# A nanobody against thioredoxin 1 from Parachlamydia sp. AcF125

Target sequence: MHARGFFLALFLMIGTVNFASDISPKAFSVEGKTISPIEEIGEQNFSIKIEKGYVVVEFFAHWCGSCQAFEPIFTKVAQDMQESVTFYKVDIDTSWSLVEQYGVENIPTLIIFRGGIEASRHASEMAEESLREFILANF

Starting nanobody, numbered sequentially rather than by an antibody scheme: DVQLQESGGGLVQAGGSLRLSCAASGSISSFWWTGWWRQAPGKEREFVARISQGGITSLADSVKGRFTISIDSAENTLALQMNRLKPEDTAVYYCFAESGRKYWGQGTQVTVSS

Predicted structure:
Amino acid sequence: MHARGFFLALFLMIGTVNFASDISPKAFSVEGKTISPIEEIGEQNFSIKIEKGYVVVEFFAHWCGSCQAFEPIFTKVAQDMQESVTFYKVDIDTSWSLVEQYGVENIPTLIIFRGGIEASRHASEMAEESLREFILANF
Amino acid sequence: DVQLQESGGGLVQAGGSLRLSCAASGSISSFWWTGWWRQAPGKEREFVARISQGGITSLADSVKGRFTISIDSAENTLALQMNRLKPEDTAVYYCFAESGRKYWGQGTQVTVSS
Repeated sequence: MHARGFFLALFLMIGTVNFASDISPKAFSVEGKTISPIEEIGEQNFSIKIEKGYVVVEFFAHWCGSCQAFEPIFTKVAQDMQESVTFYKVDIDTSWSLVEQYGVENIPTLIIFRGGIEASRHASEMAEESLREFILANF
Repeated sequence: DVQLQESGGGLVQAGGSLRLSCAASGSISSFWWTGWWRQAPGKEREFVARISQGGITSLADSVKGRFTISIDSAENTLALQMNRLKPEDTAVYYCFAESGRKYWGQGTQVTVSS
């Protein structure tokens, strides 16, 4: 029998206890403390980061109330779709040239890139279901 | 609609100081950015300084160490403190504000004599 007896290790979560019948690394995540799959990027690495694949970028600011309200929704969707979609965020306070370059007129704004080319955008926060539909519509 | 009004321009000798102010019809601290641009005769308008709602500032290289940008939330004004003025600082100075849309003031003349 392979190390299928690893079941013993799956129930020994460090810190807070999670149900851990799945042997994937994600099954050992501390509850509610999953690291966000959304990388903050800026002027120096933006073009390289959006160059390939299916990429969603949020333009935001830390002082923006609607951005703050949207963050848990965006994080949850990013966690669910990270195998097929790459997620970034850009702080407009430190990336002013990108705001001008992409004509960002509202925050939060989401822009979808396919192979480095803008495919779609949505200005304002969205409910979770609307966000999933927006992302999937350009797939 | 947003209206911006500059004040504090004038004639000053090289090495002197001026303080520009900009009043807004709405809350100045609610814009993403506020700041100053200038235009000298025969030149394109150029960036001078800006301050974000989060308090992050950016200044043009030509004015770093001489100019300071600030917001007075109590008086609802944007300020540009200009020290060690040079003749090349002579221009019309425009207040700007941005929250997606850009808004410009009418401009105030600053003249620095040698």

Binding was never measured; all structures and outcomes here are computed predictions.

## CDR2 and the target's Trp96 and Trp63

The p.Arg50Ser + p.Thr57Lys candidate, set against the starting design, was predicted to bind far more weakly. In CDR2, Arg50 had rested against target Trp96, which Thr57 only grazed. The candidate had no reliable pose, perhaps because serine was too short to cover that indole ring, although the added lysine could also have contributed.

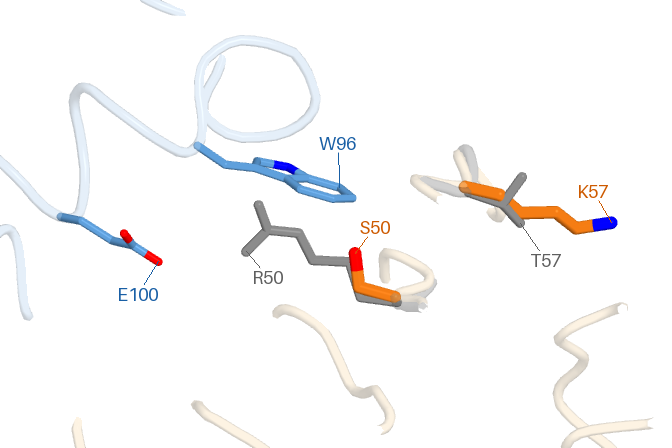
Replacements p.Arg50Ser + p.Thr57Lys, overlaid on the earlier pose near target Trp96 and Glu100, with old side chains gray, new ones orange and target residues blue. Only one of the repeated predictions is pictured each time, with dashes for its possible hydrogen bonds; the description keeps to bonds found in a majority of the models.

With p.Gln53Arg + p.Ser58Val, recognition of the target was expected to improve. Arg53 lay against target Trp63 as glutamine had, possibly adding a cation–π attraction, while Val58 gave up serine's steady contact with target Trp96. Elsewhere, binder Trp32 reached target Val99, and binder Glu98 hydrogen-bonded to target Trp96. Both CDR2 replacements were carried forward.

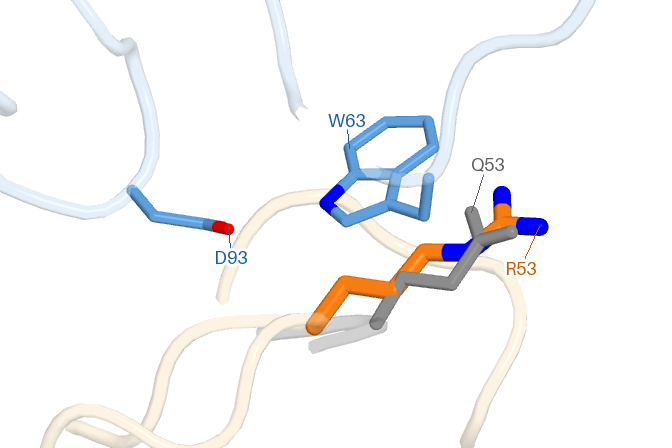
Replacement p.Gln53Arg beside target Trp63 and Asp93.

## Around the target's Asp93 and Glu100

Upon p.Ile56Val + p.Glu98Ser, the modelled complex formed more readily. Val56 kept isoleucine's contact with target Asp93. In CDR3, Ser98 lost the hydrogen bond to target Trp96 but also removed a negative charge near target Glu100, plausibly relieving repulsion. Binder Phe96 now met target Trp96. This pair joined the best design so far.

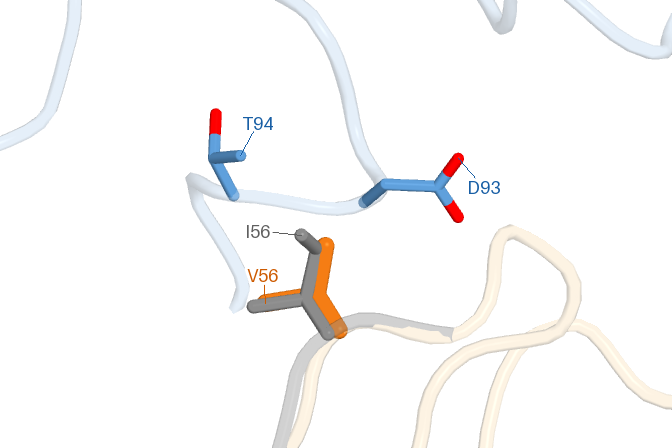
Replacement p.Ile56Val beside target Asp93 and Thr94.

Checked in silico, p.Gly54Val + p.Lys102His looked like a downgrade. Binder Gly54's backbone hydrogen bond to target Asp93 gave way to simple packing, while Ser52 lost its hydrogen bond and Val56 its contact there, suggesting a displaced CDR2. Binder Lys102's salt bridge to target Glu100 also became a hydrogen bond from the mostly neutral histidine.

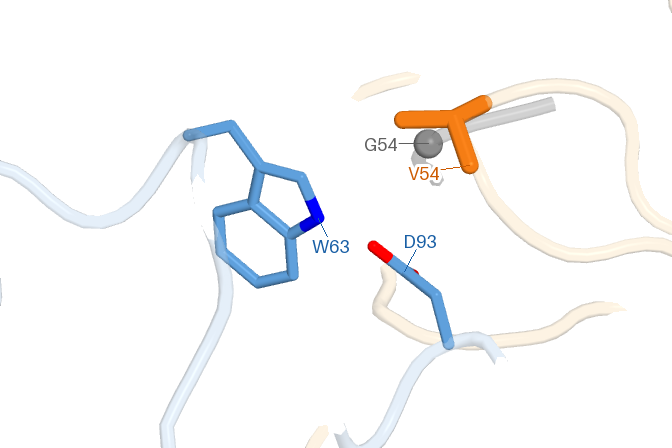
Replacement p.Gly54Val beside target Trp63 and Asp93.

Weaker binding was computed for p.Arg50His + p.Gly100Asn. His50 still touched target Trp96. In CDR3, Asn100 leaned on target Glu105, whereas glycine had only brushed that residue and Val104. The contacts did not explain the decline.

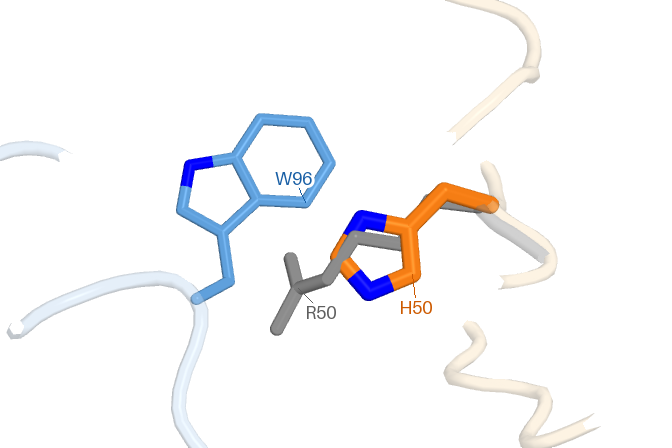
Replacement p.Arg50His beside target Trp96.

Carrying p.Ser52Gly + p.Val56Ala, the predicted complex appeared much less stable than the best design so far. Both shortened CDR2 residues scarcely reached target Asp93, and the hydrogen bond from Ser52 was gone, probably leaving the carboxylate poorly held. Binder Phe96 also lost contact with target Trp96.

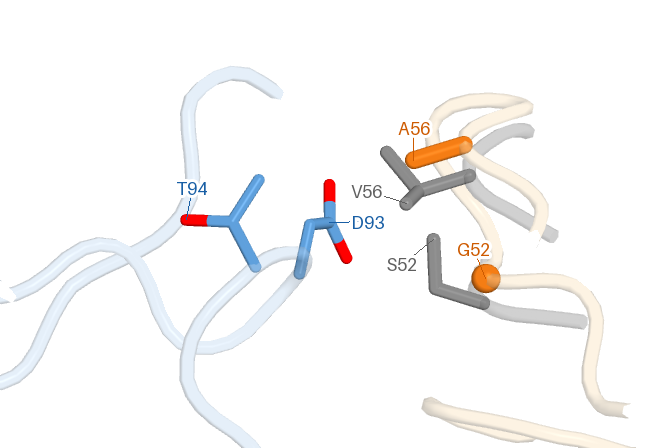
Replacements p.Ser52Gly + p.Val56Ala beside target Asp93 and Thr94.

## The target's tryptophans and the Glu105 loop

The p.Arg53Leu + p.Phe96Ile candidate was predicted to bind far more weakly than the best design so far. Binder Arg53 had covered target Trp63, and binder Phe96 had met target Trp96. No dependable pose remained, perhaps because branched aliphatic groups matched those rings less well than the flat groups they replaced.

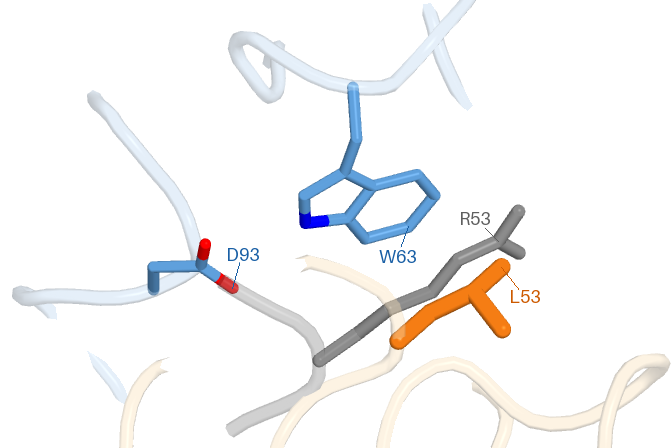
Replacement p.Arg53Leu beside target Trp63 and Asp93.

With p.Trp33Glu + p.Gly100Pro, recognition was expected to deteriorate sharply. In CDR1, Trp33 had contacted target Ile92, Trp96 and Val99 and hydrogen-bonded to the Ile92 backbone. Glu33 retained only Trp96, placing a charge on a greasy patch where it was probably unwelcome. Binder Pro100 pressed on target Glu105, Trp32 traded target Val104 for Trp96, and binder Phe96 lost target Trp96.

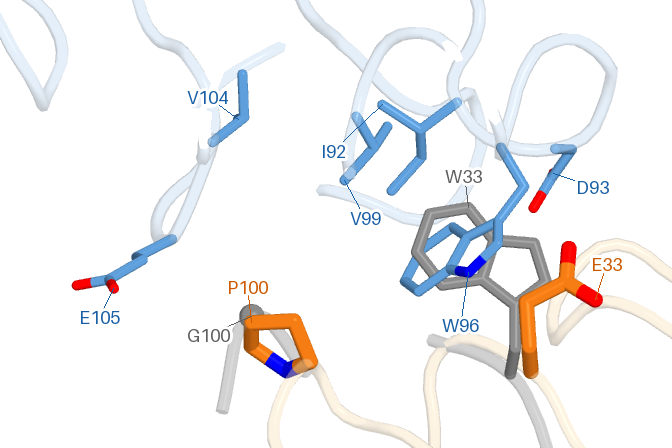
Replacements p.Trp33Glu + p.Gly100Pro among target Ile92, Asp93, Trp96, Val99, Val104 and Glu105.

Upon p.Arg53Phe + p.Gly100Ser, the modelled complex formed much less readily. No trustworthy pose emerged to compare with binder Arg53 on target Trp63 or binder Gly100 near target Val104 and Glu105. Losing arginine's polar tip or glycine's backbone freedom could each have mattered.

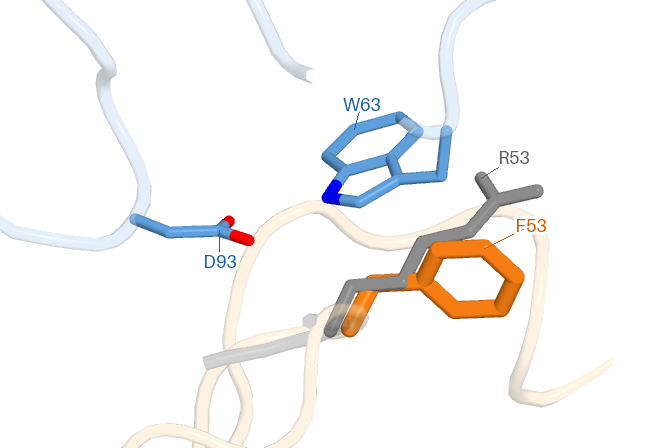
Replacement p.Arg53Phe beside target Trp63 and Asp93.

## CDR1 and the target's Ile92 patch

Checked in silico, p.Trp33Phe + p.Arg50Lys looked like a downgrade. Binder Phe33 kept target Ile92 and Trp96 but lost Val99 and, lacking a ring NH, the backbone hydrogen bond. Binder Lys50 still lay on target Trp96, though without arginine's flat guanidinium group. Neither replacement's effect was isolated.

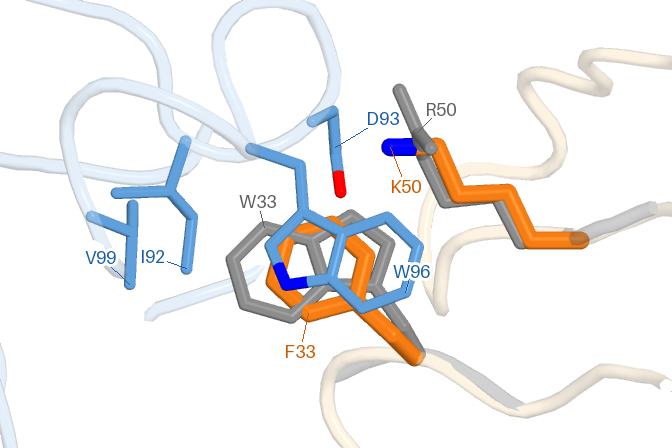
Replacements p.Trp33Phe + p.Arg50Lys among target Ile92, Asp93, Trp96 and Val99.

Far weaker binding was computed for p.Trp33Tyr + p.Gly54Asn. These changed both the binder's ring on target Ile92 and its glycine at target Asp93, and the pose became uncertain. As with valine earlier, a side chain at position 54 may have disturbed CDR2.

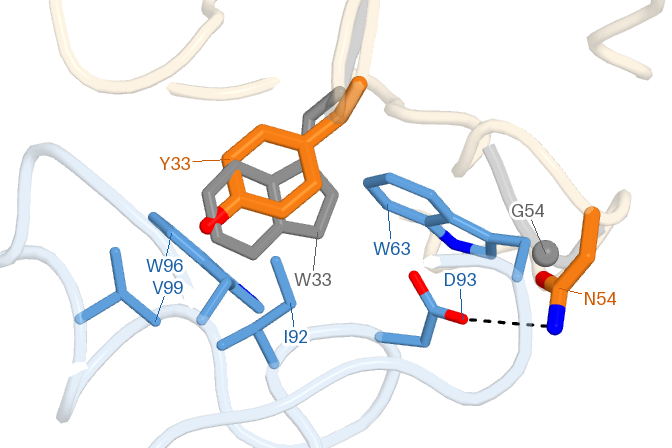
Replacements p.Trp33Tyr + p.Gly54Asn among target Trp63, Ile92, Asp93, Trp96 and Val99.

Carrying p.Trp32Thr + p.Ser52Tyr, the predicted complex appeared far less stable, with no credible pose. Binder Trp32 had spanned target Trp63, Ile92, Val99 and the loop from Val104 to Ile107. Threonine presumably could not fill that space, while tyrosine at binder position 52 may have crowded target Asp93.

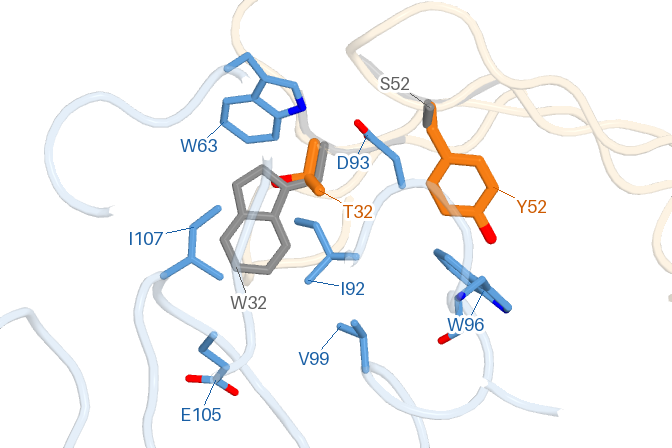
Replacements p.Trp32Thr + p.Ser52Tyr, overlaid on the earlier pose among target Trp63, Ile92, Asp93, Trp96, Val99, Glu105 and Ile107.

The p.Trp33Val + p.Ser99Asn candidate was predicted to bind more tightly than the best design so far. Binder Val33 kept only target Trp96, giving up the backbone hydrogen bond, and Asn99 grazed target Glu105 as serine had. Binder Trp32 and Ser98 settled against target Trp96, while Trp32 left target Val99 and Val104 and binder Phe96 left target Trp96. A compact, nonpolar residue at 33 may have permitted better repacking, but the contacts alone did not explain the gain. Both replacements were kept.

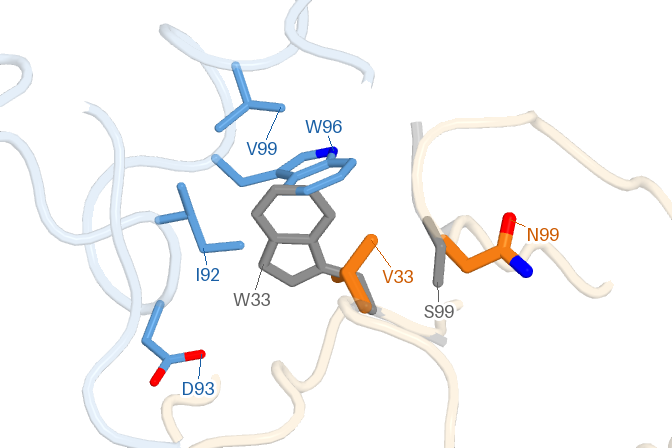
Replacements p.Trp33Val + p.Ser99Asn with target Ile92, Asp93, Trp96 and Val99.

## CDR2 between the target's Trp63 and Asp93

With p.Arg53Phe + p.Val56Ile, recognition was expected to deteriorate greatly. Binder Phe53 and Ile56 still met target Trp63 and Asp93, respectively, but Gly54 lost its backbone hydrogen bond to Asp93. The new side chains may have nudged the loop out of register.

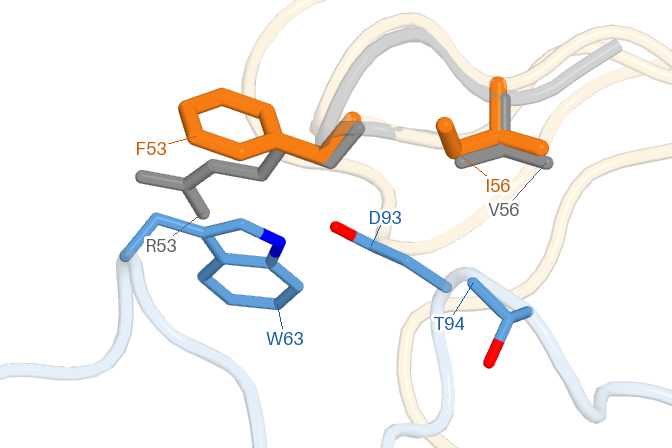
Replacements p.Arg53Phe + p.Val56Ile beside target Trp63, Asp93 and Thr94.

Upon p.Ser52Asn + p.Arg53Asn, the modelled complex formed far less readily and had no settled pose. Asparagine was possibly too large to reproduce binder Ser52's hydrogen bond to target Asp93, and too short to cover target Trp63 as Arg53 had.

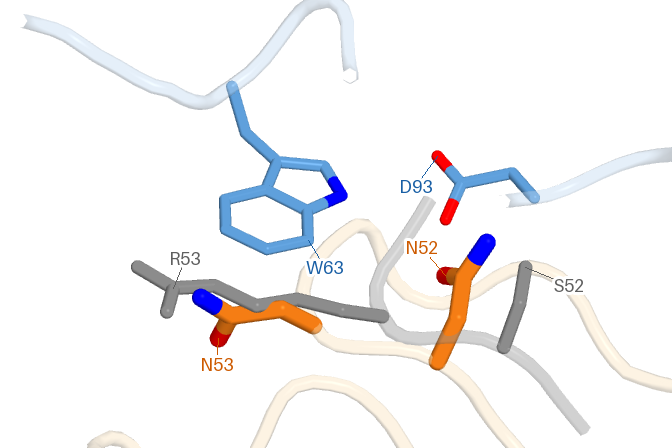
Replacements p.Ser52Asn + p.Arg53Asn beside target Trp63 and Asp93.

Checked in silico, p.Ser52Asn + p.Ser98Val looked like a major downgrade. The binder's serines had contacted target Asp93 and Trp96, respectively, and without them the pose was again unreliable. The recurrence pointed toward Asn52, although it was never tried alone.

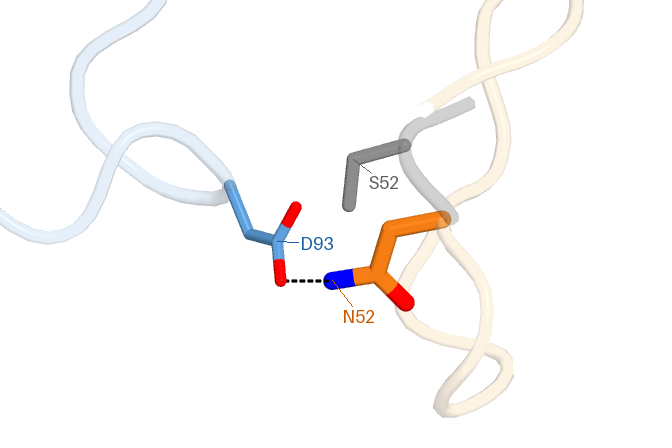
Replacement p.Ser52Asn beside target Asp93.

## What the target wants from a binder

The best design overall carried p.Trp33Val + p.Gln53Arg + p.Ile56Val + p.Ser58Val + p.Glu98Ser + p.Ser99Asn. It had a confidently modelled interface and was predicted to bind far better than the starting design.

Final sequence: DVQLQESGGGLVQAGGSLRLSCAASGSISSFWVTGWWRQAPGKEREFVARISRGGVTVLADSVKGRFTISIDSAENTLALQMNRLKPEDTAVYYCFASNGRKYWGQGTQVTVSS

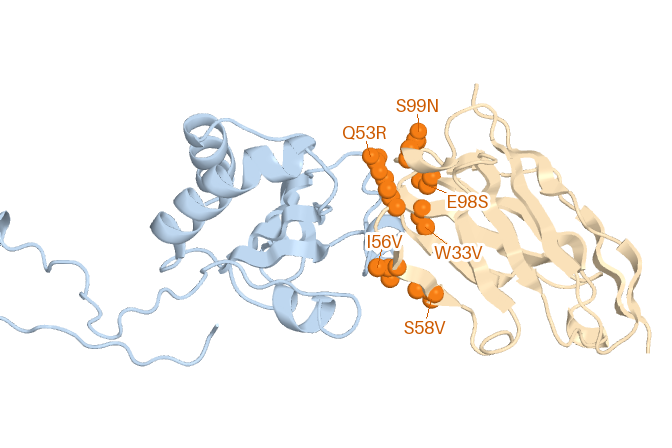
The final complex, with the target pale blue, the binder pale orange and side chains differing from the start as orange spheres.

Because replacements came in pairs, preferences at single positions remained inferences. The predictions favored a large aromatic at binder position 32, where tryptophan bridged target Trp63, Ile92, Trp96 and the Glu105–Ile107 loop. Around target Trp96, they favored the binder's compact Val33, long cationic Arg50 and small neutral Ser98. Target Trp63 was best matched by a long, polar side chain at 53, preferably arginine.

At target Asp93, the predictions favored a close-fitting CDR2, with hydrogen bonds from the Ser52 hydroxyl and Gly54 backbone and packing from Val56. On the binder, they argued against replacing Arg50, Ser52 or Gly54, adding a side chain at Gly100, and putting leucine, phenylalanine or asparagine at 53. They also disfavored acidic residues at 33, on the target's hydrophobic patch, and at 98, near target Glu100.